Target, a thioredoxin domain-containing protein from Streptomyces: MDPGAREKAPALAGEDLDGRAVSLAGFHGQVVVLNVWGSWCAPCRAEADDLERLSRQTRGEGVRFLGINTRDRDRAAAQSFVRAHEVSFPSLHDPDGELLLRFPPAALNPQAIPSTLVIDRRGRIAVSIGGAVTAGQLRPLLDRVVEEGEG

Starting binder, a nanobody (VHH): QVQLQESGGGLVQAGGSLRLSCAASGNTSNIIVMGWYRQAPGKERELVASIIDRGPTNYADSVKGRFTISRDNAKNTVYLQMNSLKPEDTAVYYCAALGMGYYINFSTLNFKYQYWGQGTQVTVSS

In silico complex, binder last:
């Protein structure tokens, strides 16, 4: 979607899995990859290592990854997932799925987990992806948004 | 908007080759997925091949090893090289394109393509 036609990402703020404050607004000026996941989600496990690798590869390019951990009954289960896959980026804790409901319906299906969104430097939704994704599938889309600059 | 124009269709003997082209024109800056679909008489339209930007390609099982999709780096033009053609490849072939910002699902390739060409006929005789 052309930058001028993009909808703004909703306000996303709260605590990460360790209780620390985190917000999407805190990443303004950077490209953000949002990843919606749950520890209960087998396809989320399948993509986790690729997402972590891409996160590390792109950090020097003004890209940050932010997870949204949804519908985990037990925060400890989500923490175990993060440890098992050595996930280095923070995740907002969203046990009720409330944060997902703030997105425009065309951008995120709350029932389609995992989902990955690319948020441009001005906080707008540039790409929305349902289902598991590989680094090879995500990187070209991410690169296009990064190359837009301040756009 | 975006316009897609297919070319390269025609009549060919079984075992022969054709190369289809699809040129995108208009406001093409955000096109990220291009693909080829085909529809035989009395059948539903089916995916033949797709290419995401310069990255992954996907093929229907029925054409793997015989067809190759590619994209011109300097143009929004996609090609379908069709080798070892069979009578069952006879169909109208359609080019399709999808821009950034639309919902994409790589697991099922269930893209809601935004733009479609008018189609080009490929007929493979025995």
């Amino acid at each position: 979607m052309d930058p001028g036609a993009r909808e703004k990402a909703p306000a996303l703020a709260g605590e990460d899995l360790d209780g620390r404050a985190v917000s999407l607004a805190g990443f303004h000026g950077q490209v953000v990859v949002l990843n919606v996941w749950g520890s209960w989600c087998a396809p989320c496990r399948a993509e986790a290592d690729d997402l972590e690798r891409l996160s590390r590869q792109t950090r020097g390019e003004g890209v940050r990854f932010l997870g949204i951990n949804t519908r985990d009954r037990d925060r400890a289960a989500a923490q175990s997932f993060v440890r098992a896959h050595e996930v280095s980026f923070p995740s907002l804790h969203d046990p009720d799925g409330e944060l997902l409901l703030r997105f425009p319906p065309a951008a995120l299906n709350p029932q389609a987990i995992p989902s990955t969104l690319v948020i441009d430097r001005r906080g707008r939704i540039a790409v929305s992806i349902g289902g598991a994704v590989t680094a090879g599938q995500l990187r070209p889309l991410l690169d296009r948004v990064v190359e837009e600059g301040e756009g | 908007q975006v316009q897609l124009q297919e070319s390269g269709g025609g009549l060919v003997q079984a075992g022969g080759s054709l190369r289809l082209s699809c040129a995108a024109s208009g406001n093409t800056s955000n096109i990220i997925v291009m693909g080829w679909y085909r529809q035989a008489p009395g059948k539903e339209r089916e995916l033949v091949a797709s290419i995401i930007d310069r990255g992954p390609t996907n093929y229907a099982d029925s054409v793997k090893g015989r067809f190759t999709i590619s994209r011109d780096n300097a143009k929004n033009t996609v090609y379908l090289q069709m080798n070892s053609l069979k009578p069952e490849d006879t169909a109208v072939y359609y080019c399709a394109a999808l821009g950034m910002g639309y919902y994409i699902n790589f697991s099922t390739l269930n893209f809601k393509y935004q733009y479609w060409g008018q189609g080009t006929q490929v007929t493979v005789s025995s």

The site lay where a strand of the target, A126 to G130, ran beside a helix carrying Q137, P140, L141 and R144, with the target's N-terminal M1 and D2 at one edge. The nanobody's CDR3 paired with the strand through backbone hydrogen bonds from G101 and I104, and set F106 among target I129, V133, Q137 and L141. CDR1 and CDR2 converged on target R144, which formed a salt bridge with binder D53 and hydrogen bonds with the backbone of binder S29 and I31.

Residues are numbered sequentially along each chain, not by an antibody scheme. All the structures and binding outcomes here came from computation, and none was measured. Each trial changed the parent sequence, meaning the best nanobody up to that point, and was compared with it.

Trial 1, S107G in CDR3, was predicted to leave binding about the same. The serine had only grazed target G131 and A132, in the loop after the strand, and the glycine made no lasting contact. Elsewhere, binder Y102 came to rest against target M1. The serine side chain apparently contributed little, and the starting nanobody remained the parent sequence.

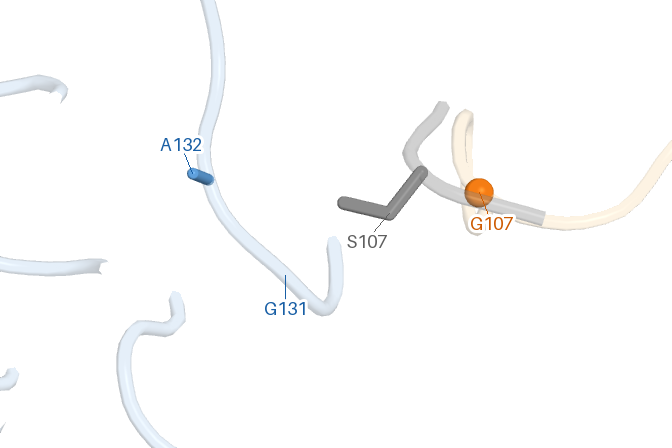
S107G is shown near target G131 and A132, with the old side chain in gray, the new one in orange and target residues in blue. The close-ups each come from a single predicted structure, whose polar contacts are dashed; only those that persist from model to model count as bonds in the text.

In trial 2, I32T in CDR1 made no clear difference to predicted binding. The isoleucine had lain against target L141 and R144, whereas the smaller, more polar threonine reached only L141. Binder F106 also lost its contact with L141. Threonine keeps a branched shape and a methyl group, which may have been enough here, but the change was not kept.

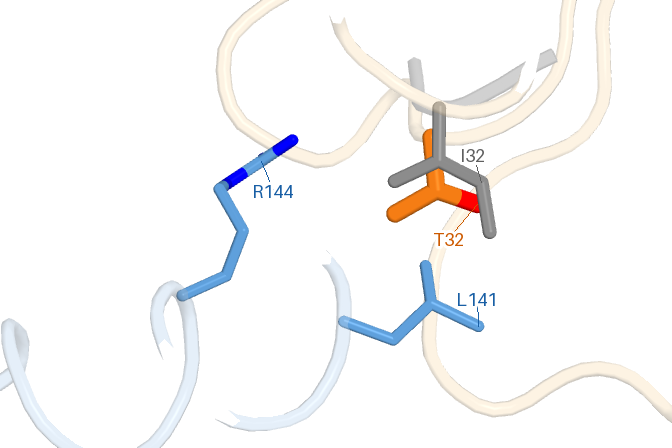
I32T is shown with target L141 and R144.

Trial 3, F106G in CDR3, was predicted to weaken binding. The phenylalanine ring had spanned the target's strand and helix, touching I129, V133, Q137 and L141. With glycine there, the nanobody could not be placed reliably on the target, so there were no new contacts to interpret. Removing the ring probably left a largely hydrophobic patch unfilled, and glycine may also have loosened the loop.

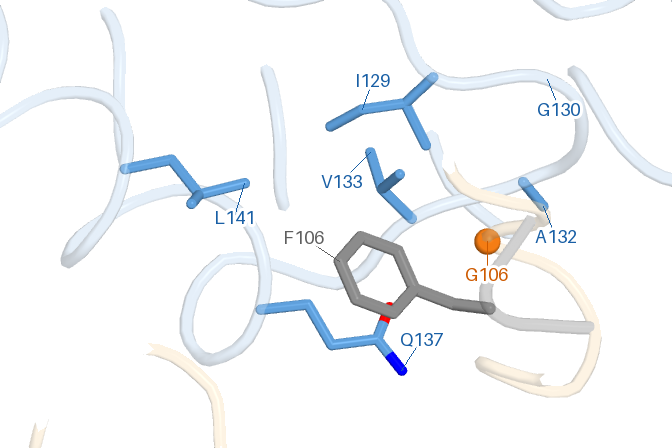
F106G is shown among target I129, V133, Q137 and L141.

With Y103L in CDR3, trial 4 was predicted to bind about as well as the parent sequence. The tyrosine had rested on target G130, and the leucine settled on the neighbouring S128 and I129, while binder F106 lost touch with target L141. This looked like an even exchange of one way of covering the strand for another, and it was not carried forward.

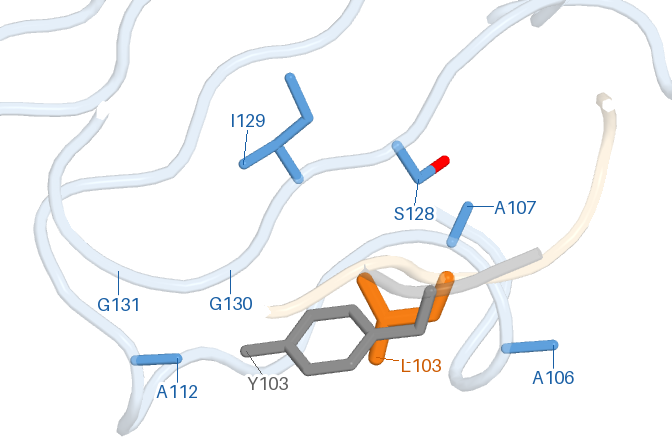
Y103L is shown with target A106, A107 and S128 to G131.

Trial 5 put Y103T at the same position, and predicted binding was again essentially unchanged. In place of the tyrosine's contact with target G130, the threonine sat against target S128 and hydrogen-bonded both to it and to the backbone of target A106. Polar groups must give up water to make such bonds, which may explain why they brought no net gain. The tyrosine stayed.

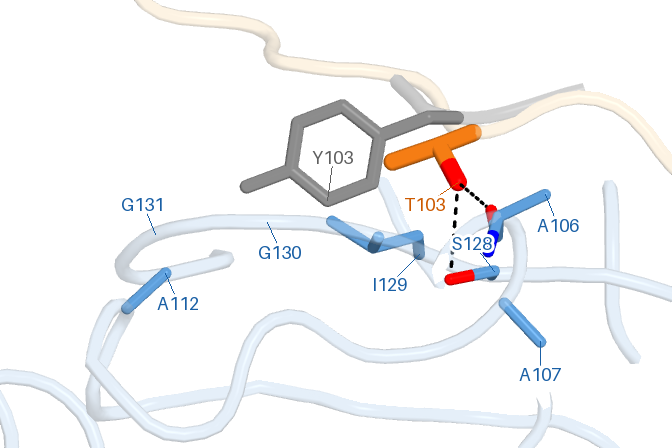
Y103T is shown beside target A106, S128, I129 and G130.

Trial 6, G99P in CDR3, was predicted to strengthen binding greatly. The glycine had made no persistent contact, and the proline merely brushed target M1, so direct contacts did not account for so large an effect. A plausible explanation lay in the backbone. Glycine is the most flexible residue and proline the most restricted, and a proline just ahead of the stretch that paired with the target's strand could have held CDR3 closer to its bound shape. The G99P variant became the parent sequence.

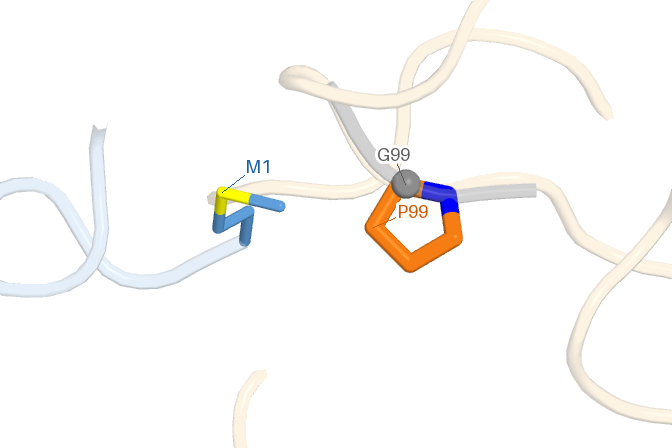
G99P is shown next to target M1.

In trial 7, the Y103H variant was predicted to bind worse. In the new parent sequence the tyrosine had covered target S128 and G130. The histidine instead hydrogen-bonded to S128 and leaned on I129, and binder F106 gained a backbone hydrogen bond with target G130. These contacts gave no obvious reason for the loss, and they showed that added hydrogen bonds need not improve a design. The change was set aside.

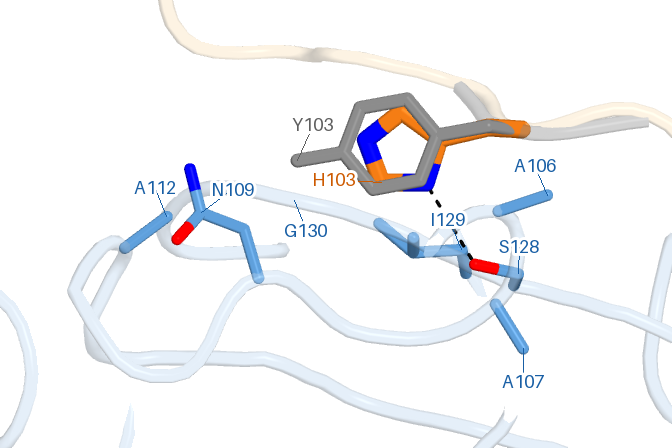
Y103H is shown with target A106, A107, S128, I129 and G130.

Trial 8 combined R54D/P99S/Y102F and was predicted to weaken binding severely. Beforehand, R54 in CDR2 had no stable contact with the target, while in CDR3, P99 had brushed target M1 and Y102 had packed against it. The variant gave no trustworthy bound arrangement. Losing the proline was a natural suspect after trial 6, but the charge reversal at 54 and the loss of the hydroxyl at 102 came with it, and their effects could not be separated.

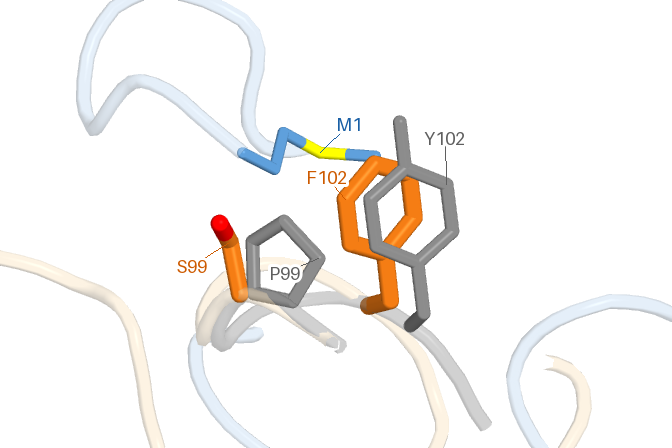
Y102F and P99S are shown near target M1, with the variant laid onto the earlier design's pose.

R54G alone, in trial 9, was predicted to weaken binding. The arginine had held no steady contact, and the glycine only skimmed target P140. The other differences were around target R144, which lost its packing against binder I32 and was no longer close to binder R71. Separating those like charges might have been expected to help, yet the net result was unfavorable. Glycine may have made CDR2 more mobile and disturbed the seating of its neighbours. R54 was retained.

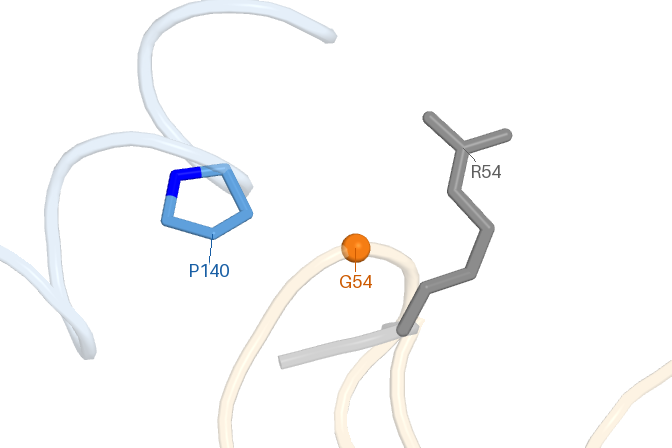
R54G is shown with target P140.

The trial 10 variant, N30S/P99G/N110D, was predicted to bind worse than the parent sequence. N30 in CDR1 had hydrogen-bonded to the backbone of target M1, whereas the shorter serine made only glancing contact with target D2 and R144. Returning position 99 to glycine removed its light touch on M1, and position 110 in CDR3 engaged the target with neither side chain. Binder I32 also came away from target R144, and binder M100 from target V127. The outcome fitted the undoing of G99P, although the other changes could have contributed.

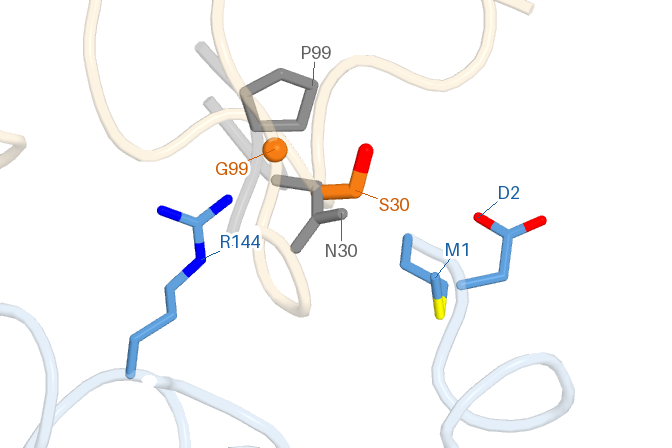
N30S and P99G are shown with target M1, D2 and R144.

Trial 11, V33I/Y103H/N110D, was predicted to strengthen binding. Neither position 33 in CDR1 nor position 110 made lasting contact with the target, before or after. The histidine behaved as in trial 7, exchanging the tyrosine's packing on target S128 and G130 for a hydrogen bond to S128 and contact with I129, and binder F106 again gained a backbone hydrogen bond with G130. This time, binder I52 also met target P140, and binder I104 met target L141.

Because Y103H alone had been unfavorable in the same parent sequence, the difference presumably came from V33I, N110D or both, perhaps through an indirect adjustment of the loops against the helix. Neither was tested alone. All three changes passed into the parent sequence alongside G99P.

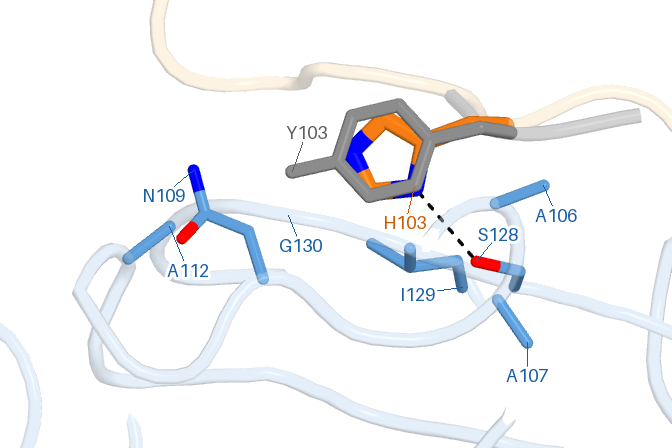
Y103H is shown against target S128, I129 and G130, with target A106 and A107 also drawn.

In trial 12, G55L in CDR2 was predicted to weaken binding. The glycine had been in slight contact with target P140. The leucine lay against target G136, and the adjacent binder P56 lost its hold on G136 and Q137. New packing between binder I52 and target L141, and a backbone hydrogen bond between binder G101 and target A126, evidently did not compensate. The bulky side chain may have displaced P56, or the turn may have needed glycine's backbone freedom. G55 stayed.

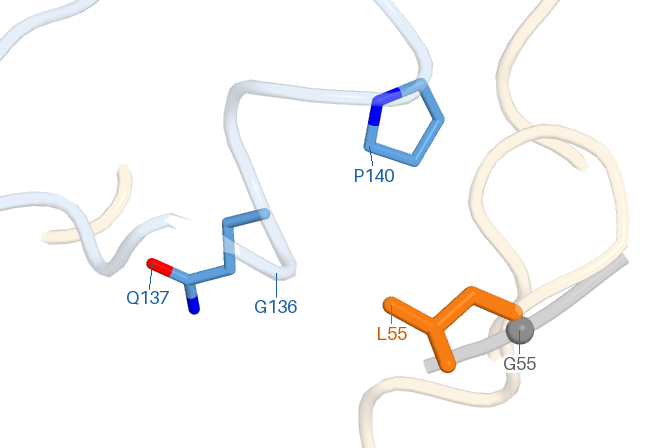
G55L is shown with target G136, Q137 and P140.

With F106E, trial 13 was predicted to bind far worse. The phenylalanine had occupied the patch formed by target I129, V133, Q137 and L141 while its backbone bonded to target G130. The glutamate variant could not be positioned with any certainty. A carboxylate is costly to bury among mostly nonpolar side chains, so the change probably added a penalty to the loss of the ring.

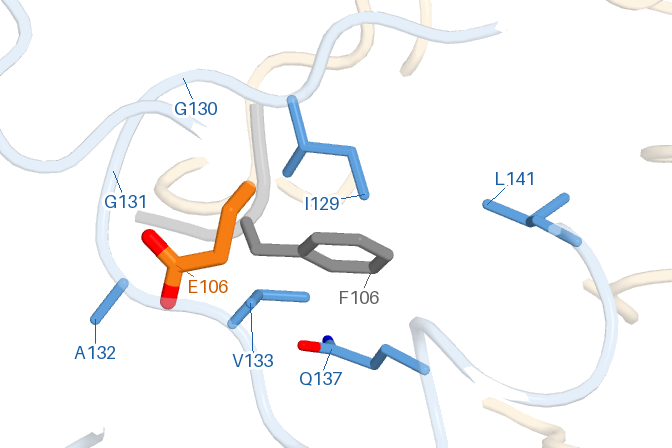
F106E is shown among target I129, G130, V133, Q137 and L141.

Trial 14 made three CDR3 changes, Y102D/F106L/L109I, and was predicted to weaken binding sharply. The faint contacts of Y102 with target S128 and of L109 with target Q137 both disappeared. Leucine at 106 kept the backbone bond to target G130 and the packing on I129 and Q137, but no longer reached V133 or L141. Binder P56 also left target G136. Incomplete filling of the patch would agree with the earlier results at 106, but the new charge at 102 or the altered branching at 109 could also have mattered. None was kept.

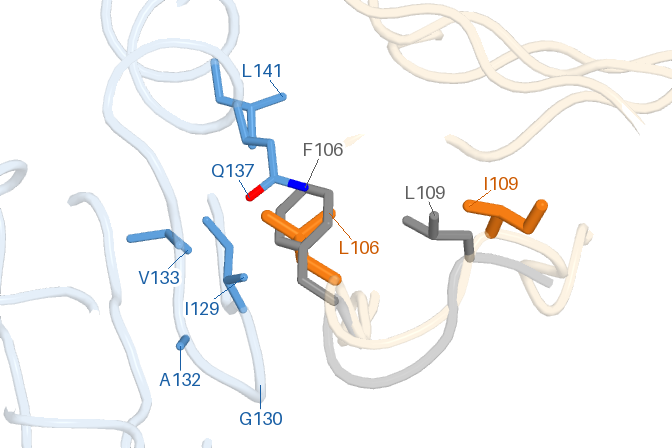
F106L and L109I are shown with target I129, V133, Q137 and L141.

In trial 15, the M100L variant was predicted to bind better. Both residues at this CDR3 position made a backbone hydrogen bond with target M1 and lay against target R144, but the leucine contacted L141 on the helix where the methionine had contacted V127 on the strand. Next door, binder G101 gained backbone hydrogen bonds with target A126 and S128, and in CDR1, N27 gained a hydrogen bond to target D2. In exchange, binder P56 let go of target Q137, and binder H103 of target S128 and I129.

Leucine is shorter and less flexible than methionine, and it may have fitted the helix in a way that let the following backbone pair more fully with the strand. M100L joined the parent sequence.

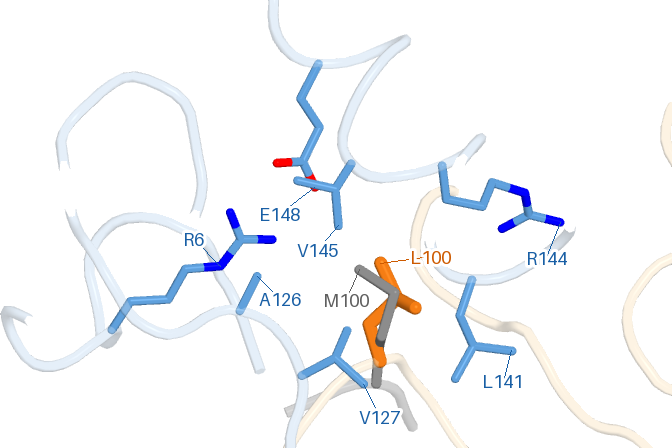
M100L is shown with target A126, V127, L141, R144 and V145.

Trial 16, F106R, was predicted to weaken binding greatly. The phenylalanine had still been seated among target I129, V133, Q137 and L141, and with arginine no dependable complex emerged. Arginine is large, but it is also flexible and charged. Taken with the glutamate result, this suggested that the patch suited neither charge, and that size alone could not replace a nonpolar ring.

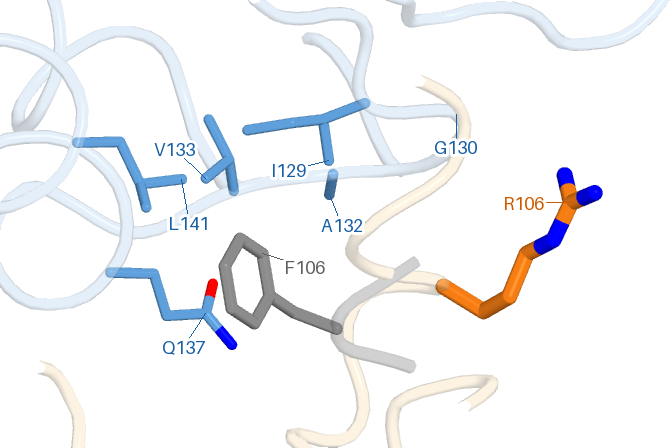
F106R is shown beside target I129, V133, Q137 and L141.

The best design overall was the one from trial 15, carrying V33I/G99P/M100L/Y103H/N110D. It was predicted to bind far better than the starting nanobody, and its interface was modelled with confidence.

Final sequence: QVQLQESGGGLVQAGGSLRLSCAASGNTSNIIIMGWYRQAPGKERELVASIIDRGPTNYADSVKGRFTISRDNAKNTVYLQMNSLKPEDTAVYYCAALPLGYHINFSTLDFKYQYWGQGTQVTVSS

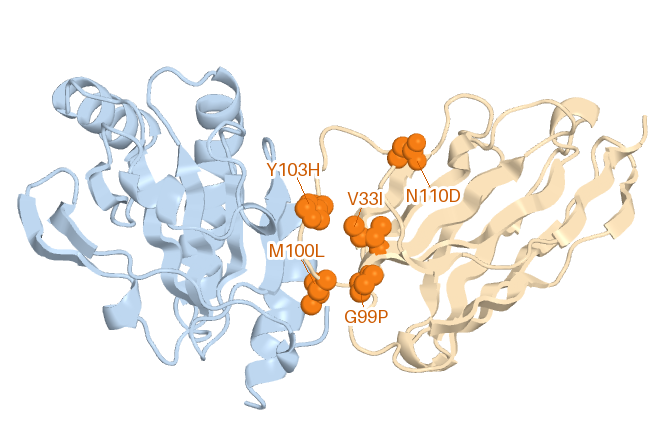
The whole final complex is shown with the target in pale blue, the binder in pale orange and the side chains that differ from the start as orange spheres.

For this target, the predictions favored a CDR3 that paired its backbone with the exposed strand, through binder G101 and I104, and laid hydrophobic side chains against the neighbouring helix. They favored phenylalanine at 106 for the patch around target I129, V133 and L141, leucine over methionine at 100 against target L141 and R144, and proline at 99, probably to steady the loop. Around that core, the best design held target R144 with binder D53, I32 and the CDR1 backbone, and reached the target's N-terminus with N27 and N30. Binder Y102 packed broadly and hydrogen-bonded to target E7, although it was never changed alone. Position 103 tolerated leucine and threonine in the starting design, while histidine was favored only in the company of V33I/N110D.

The predictions argued against glycine or either charge at binder position 106, leucine in place of G55, glycine in place of R54, and combinations that gave up P99. Extra side-chain hydrogen bonds were no guarantee of better predicted binding, and residues with little or no target contact deserved care, most likely because they shaped the loops that met the target.